Biochemist: The target is a protein often found in actinomycetes, clustered with signal peptidase and/or RNaseHII: MSAEDLEQYETEMELQLYREYRDIVGQFSFVVETERRFYLCNAVDLQVRNPEGDMYFELRMSDAWVWDMYRPARFVKNVRVVTFKDVNVEELDKPDLRLPEDPQF

The starting nanobody is: EVQLVESGGGLVQPGGSLRLSCAASGFTISDHFMSWVRQAPGKGLEWIGRIGTFGFQHYNPSLKSLVTISRDNSKNTLYLQMNSLRAEDTATYYCARNGSYTVVSNYDNLNFDYWGQGTTVTVSS

The predicted pose of the binder on its target:
Amino acid sequence: MSAEDLEQYETEMELQLYREYRDIVGQFSFVVETERRFYLCNAVDLQVRNPEGDMYFELRMSDAWVWDMYRPARFVKNVRVVTFKDVNVEELDKPDLRLPEDPQF
Amino acid sequence: EVQLVESGGGLVQPGGSLRLSCAASGFTISDHFMSWVRQAPGKGLEWIGRIGTFGFQHYNPSLKSLVTISRDNSKNTLYLQMNSLRAEDTATYYCARNGSYTVVSNYDNLNFDYWGQGTTVTVSS
Repeated sequence: MSAEDLEQYETEMELQLYREYRDIVGQFSFVVETERRFYLCNAVDLQVRNPEGDMYFELRMSDAWVWDMYRPARFVKNVRVVTFKDVNVEELDKPDLRLPEDPQF
Repeated sequence: EVQLVESGGGLVQPGGSLRLSCAASGFTISDHFMSWVRQAPGKGLEWIGRIGTFGFQHYNPSLKSLVTISRDNSKNTLYLQMNSLRAEDTATYYCARNGSYTVVSNYDNLNFDYWGQGTTVTVSS
């Protein structure tokens, strides 16, 4: 297996991910981004926790989809994320997301 | 120590194009959600759009055909490309960094921890 064969394979995986995203993005009400993941979901709960002065975030998402080209099943019924890093939750009126030009995988 | 400096504003004719820049220092731009916001004279703030840490872009639906947000991570710089400008696009344009967490609903909820000083765009013949 050559380096060119591996590059072509990853390019096709990226295209498959993009096509899936394009076909499904209109079905979701929320974008959730953490340091490591991009999600679409239809329900999200963000809790800010601060036990003993150490602030962290707990996210719970329902009917989620994860942007991950290596994941065979990207629809996930329930997701719980705990992180000390920044989080962003955005409610979409209508989907108007564009594919990243420099995607993080 | 965190600074955002906008540039590229000026006078432009209707139908023209303009690219605004926002140079960031004191942090890595790709680690944060970054937004462009504008304020027309005598009006409130209007959110233009956002680029997330994974590069996904969200736009105000009323502006999406006129604007494109991009960034150059090697220069730590955010850009706003504006096309087909009209007189109603006359405003002060700001770049802004989202706070430690953000809940945005219908792009009306502006939660930013750092703002630039703004750059003024005037669209006039």

Structural biologist: Every structure and binding outcome here is a prediction, with nothing measured.

Biochemist: Numbering each chain sequentially, what does the binder swap T102S do?

Structural biologist: Predicted binding is weaker. In CDR3, T102 pairs its backbone with target strand residues V87 and V89. Serine could do likewise, so these contacts don't explain why the mutant has no reliable placement.

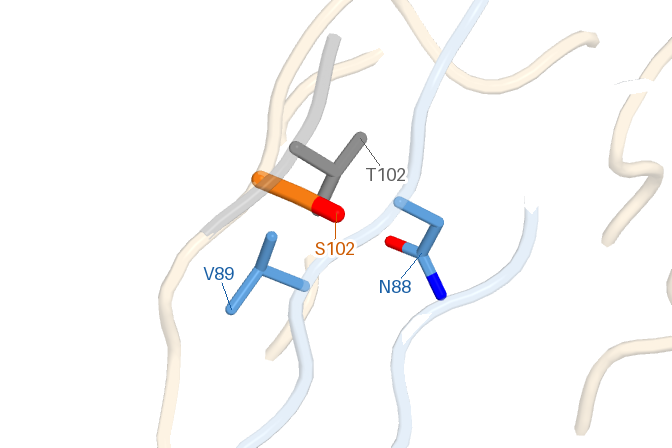
T102S beside target N88 and V89, with the old side chain gray, the new one orange and target residues blue. Dashes in these pictures mark polar contacts in a single prediction; some don't hold up in repeat predictions, and the text doesn't count them.

Biochemist: What about F33I/V103F/N106R/Y107I?

Structural biologist: It also weakens predicted binding, leaving the pose uncertain. F33 in CDR1 rests against target E33 and N88, while the three CDR3 residues only graze the surface. Losing that ring may matter, but no swap is isolated.

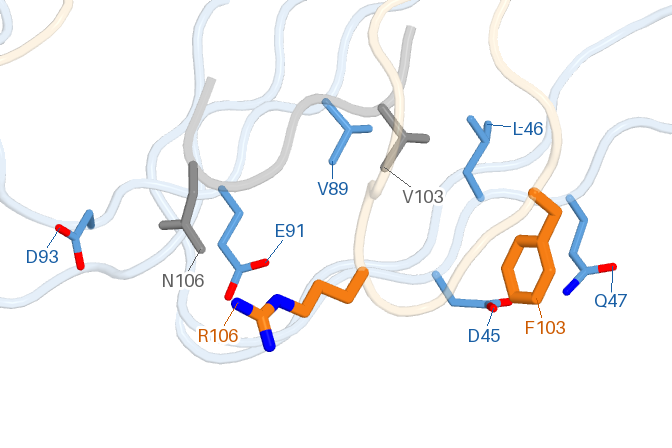
V103F and N106R, overlaid on the earlier pose, near target L46, V89, E91 and D93.

Biochemist: And H32Y/H58R/S100A/T102V?

Structural biologist: Predicted binding drops, with no dependable pose. H58 in CDR2 hydrogen-bonds to target E90 amid target V31, L92 and L97, where arginine may fit poorly. Binder S100 and T102 both pair with the target strand, so those swaps could contribute too.

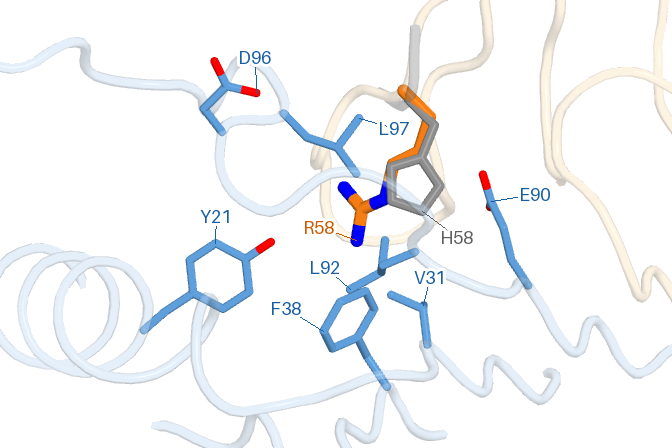
H58R among target V31, E90, L92 and L97.

Biochemist: How does T53K/H58Y/Y101G/S105T fare?

Structural biologist: Predicted binding is stronger, making this the template for further swaps. Y58 lies against target V31, P95 and L97 and hydrogen-bonds to target E33 instead of E90. K53 engages target E33 and E35, where threonine made little contact. G101 trades tyrosine's packing on target L46, V48 and F57 for a backbone bond to target D86, while T105 stays peripheral.

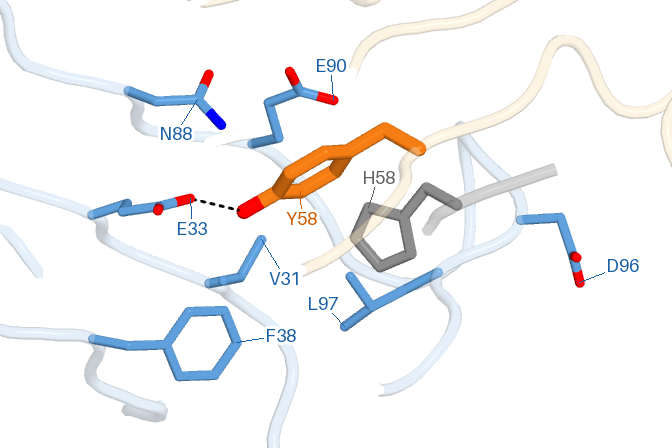
H58Y near target V31, E33, E90 and L97.

Biochemist: What does D31S do to that template?

Structural biologist: Predicted binding is essentially unchanged, and the template stays. Neither side chain at this CDR1 position keeps contact with the target.

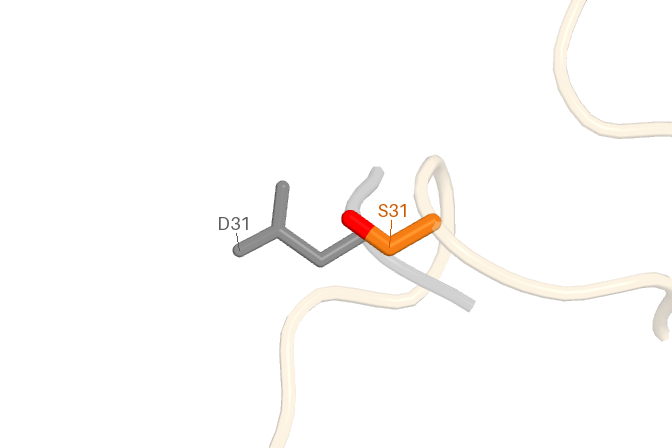
D31S, with no target residue close enough to draw.

Biochemist: And I29L/T102S/N106S/F112L?

Structural biologist: This mutant is predicted to bind more strongly and becomes the template. S106 gains a backbone hydrogen bond to target E90, where asparagine had no lasting partner. S102 keeps threonine's bonds to target D86 and V87, and binder L29 and L112 remain off the interface. T102S hurt on its own earlier, so either its context matters or the other swaps outweigh it.

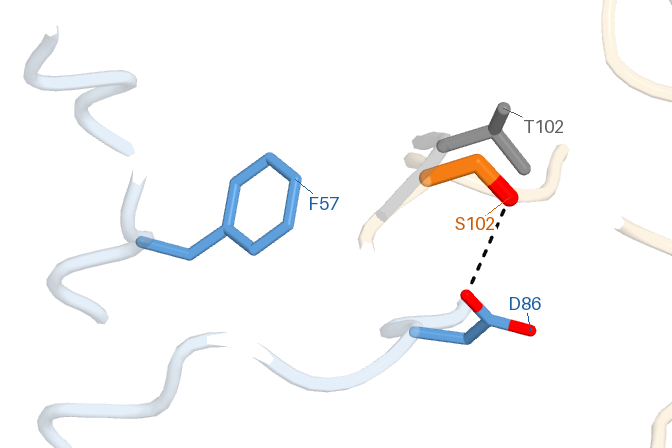
T102S beside target F57 and D86.

Biochemist: What happens with G52N/F54L/G99Y/V104L?

Structural biologist: Predicted binding is far weaker, and no convincing complex emerges. In the template, F54 covers target E33, R36 and R37, and V104 pairs with target V87. Both glycines skim the target, so enlarging them might also cause crowding.

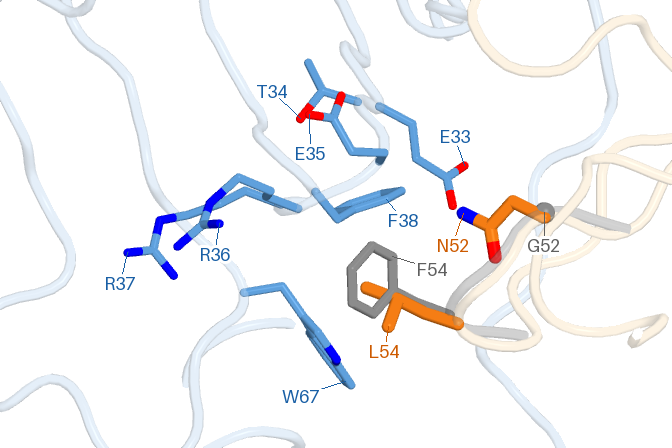
F54L and G52N, overlaid on the earlier pose, near target E33, R36, R37 and F38.

Biochemist: What about D31S/N109T?

Structural biologist: Predicted binding strengthens, and both swaps join the template. Neither position holds a target contact before or after. Binder S106 now meets target P95, but the contacts offer no direct explanation.

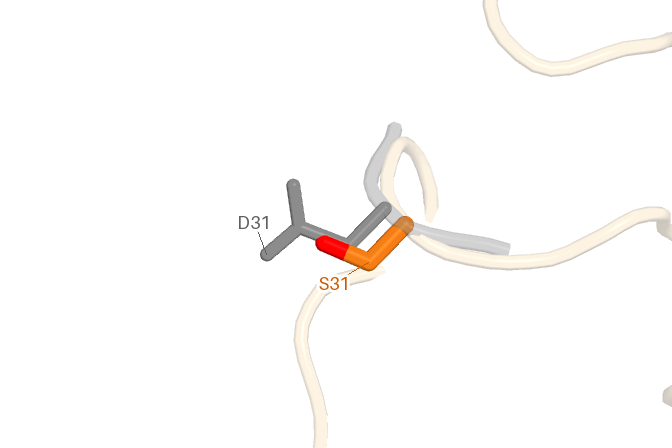
D31S, with no target residue within drawing range.

Biochemist: And Y59L/S106E?

Structural biologist: The prediction is much weaker binding. L59 preserves tyrosine's contacts with target D96 and R98. E106 forms a salt bridge with target K94 but loses serine's hydrogen bonds to target E90. Placing one carboxylate near another may be costly, though Y59L could share the blame.

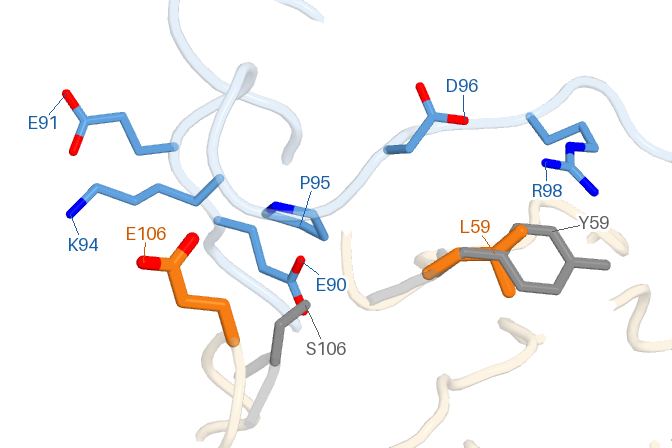
Y59L and S106E near target E90, K94, D96 and R98.

Biochemist: How about Y58H/G101Y/S102T/V104L?

Structural biologist: Predicted binding falls sharply, without a trustworthy pose. The mutant removes the tyrosine bonded to target E33 and N88 and enlarges three CDR3 residues lying along target D86 to N88, plausibly disturbing both patches.

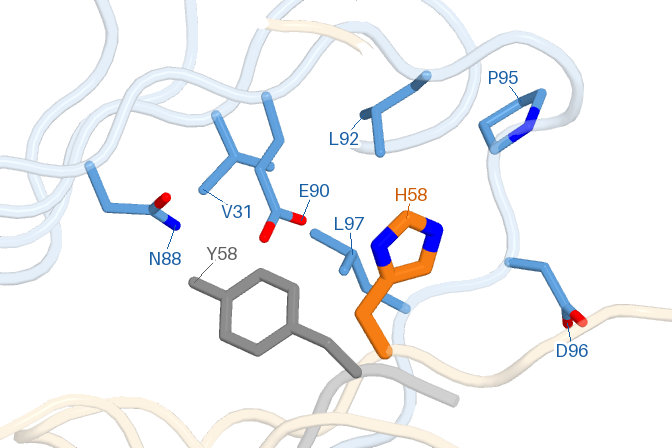
Y58H near target V31, N88, E90 and P95.

Biochemist: And K53T/Q57T/Y58H/S102T?

Structural biologist: Weaker binding is predicted, in a shifted pose. H58 turns to target E90, and T102 loses the bonds to target D86 and V87. T53 still bonds to target E33, and T57 retains backbone pairing with target R98.

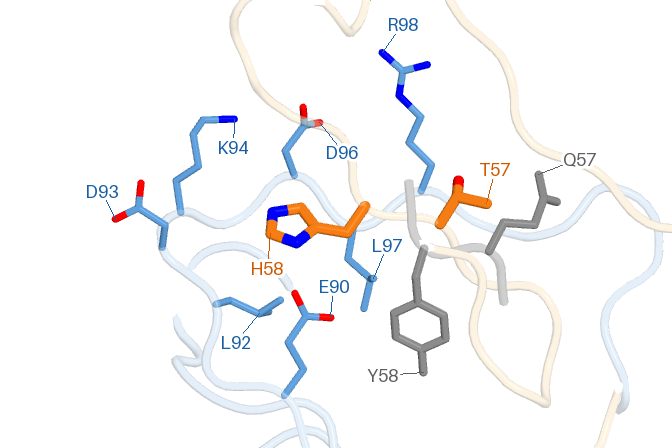
Y58H and Q57T near target E90, L92, D96 and R98.

Biochemist: What does Y58H do alone?

Structural biologist: It weakens predicted binding. The pose moves, and histidine contacts target E90, L92 and L97, giving up target V31, P95, E33 and N88. Tyrosine's longer reach probably lets its ring cover hydrophobic surface while its hydroxyl finds polar partners.

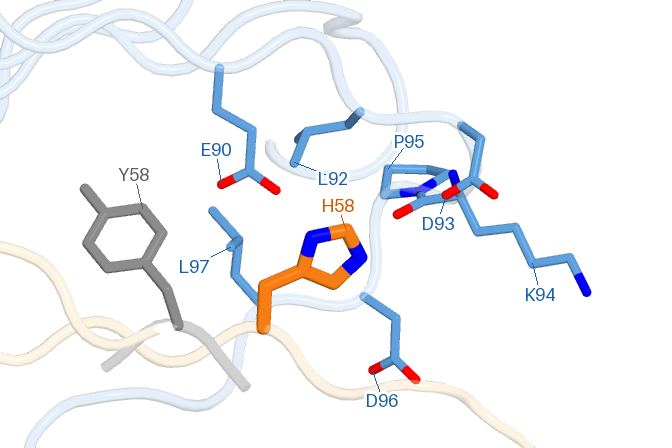
Y58H beside target E90, L92, P95 and L97.

Biochemist: What about F33W/F54M?

Structural biologist: Predicted binding stays about level, so the template stands. W33 spreads onto target V31 and E90, while M54 exchanges target E35, R36 and R37 for target F38 and Q104. The pose shifts and binder Y58 loses its hydrogen bonds, so gains and losses may cancel.

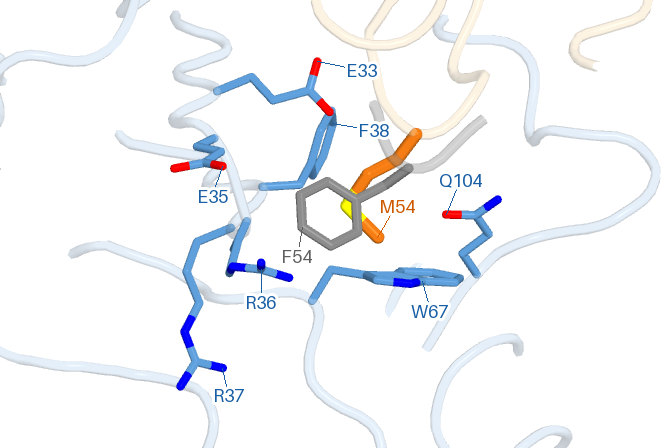
F54M near target E33, R36, F38 and Q104.

Biochemist: And S102Y?

Structural biologist: Binding is predicted to weaken. Serine's backbone bonds to target D86 and V87 disappear, and tyrosine merely brushes the latter. The ring seems too bulky to let the backbones meet.

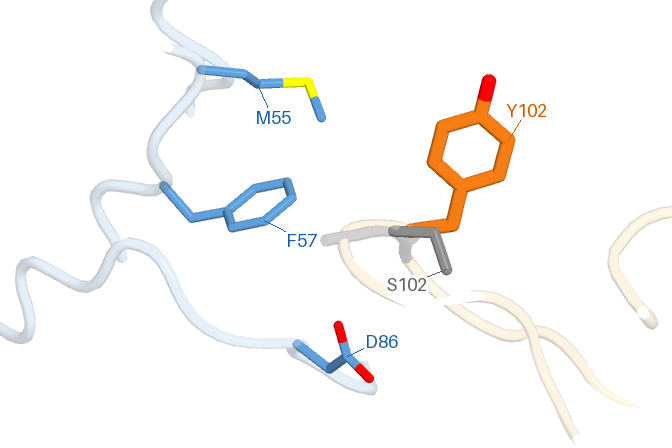
S102Y near target M55, F57 and D86.

Biochemist: How does G55I/G101Y/S102T/V103I fare?

Structural biologist: Predicted binding is far weaker. I55 gains packing on target Y18, Y21, F38 and W67, and Y101 on target L46, V48 and F57. However, the pose shifts, binder positions 101 and 102 release target D86, and I103 loses target F57. Added hydrophobic contact apparently cannot make up for the rearrangement.

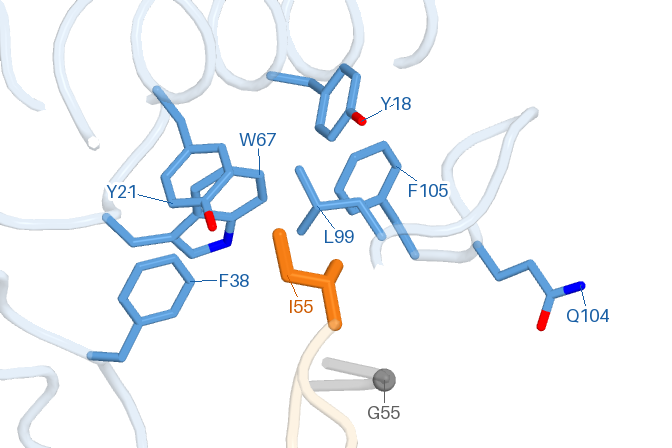
G55I among target Y18, Y21, F38 and W67.

Biochemist: What does L110D do?

Structural biologist: It gives stronger predicted binding and enters the template. Neither residue has a lasting target contact, so the interface doesn't explain it. Aspartate might suit the CDR3 loop's shape or exposure better.

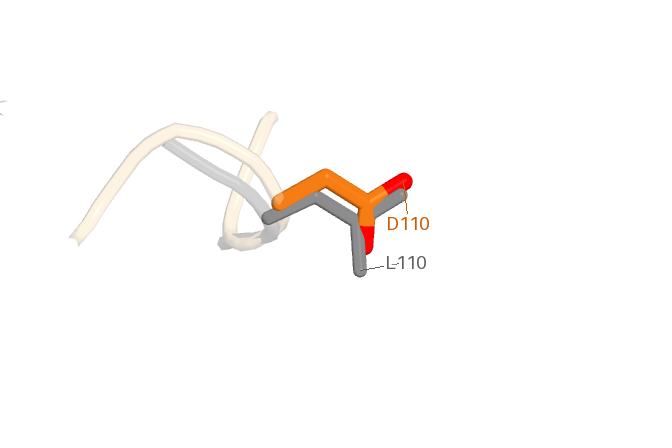
L110D, with no target residue near enough to show.

Biochemist: And V104L?

Structural biologist: Predicted binding is weaker, so valine stays. Leucine still pairs with the target strand but loses packing on target D86 and V87 and a backbone bond to target N88, which also loses its bond to binder Y58. Compact, beta-branched valine probably fits this strand better.

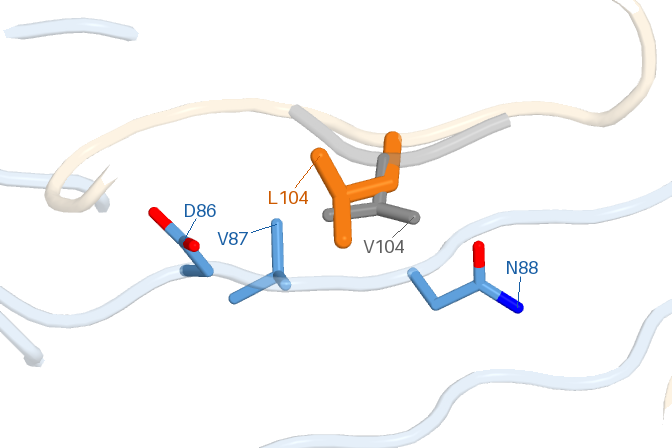
V104L beside target D86, V87 and N88.

Biochemist: Which design comes out best overall?

Structural biologist: The template carrying I29L/D31S/T53K/H58Y/Y101G/T102S/S105T/N106S/N109T/L110D/F112L. Its interface is confidently modelled, and its predicted binding is far stronger than the starting nanobody's: EVQLVESGGGLVQPGGSLRLSCAASGFTLSSHFMSWVRQAPGKGLEWIGRIGKFGFQYYNPSLKSLVTISRDNSKNTLYLQMNSLRAEDTATYYCARNGSGSVVTSYDTDNLDYWGQGTTVTVSS

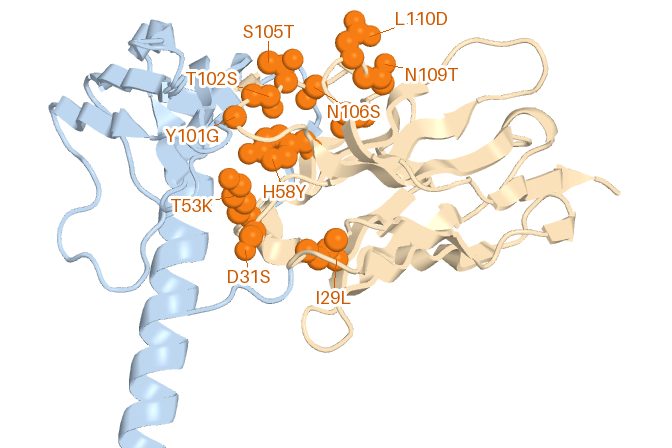
The whole final complex, with the target pale blue, the binder pale orange and side chains that differ from the start as orange spheres.

Biochemist: So what does this target want from a binder?

Structural biologist: The predictions favor an aromatic CDR2 and a compact CDR3 segment lying along the target strand from D86 to E90. Single swaps support tyrosine over histidine at binder position 58, serine over tyrosine at 102, and valine over leucine at 104. Binder K53, G101 and S106 have support only from combined swaps, and D110 helps without steady contact.

Around these, the model sets binder F56 against the hydrophobic patch of target Y21, F38 and W67, and binder V103 against target L46 and F57. Binder Q57 and Y59 pair with the target backbone, while binder R50 and K64 form salt bridges with target E90 and D96. Binder positions 33 and 54 tolerate at least one other pair of large hydrophobic residues.

The predictions discourage bulk along the paired strand and, less certainly, an acidic residue at binder position 106 or extra packing that costs backbone hydrogen bonds.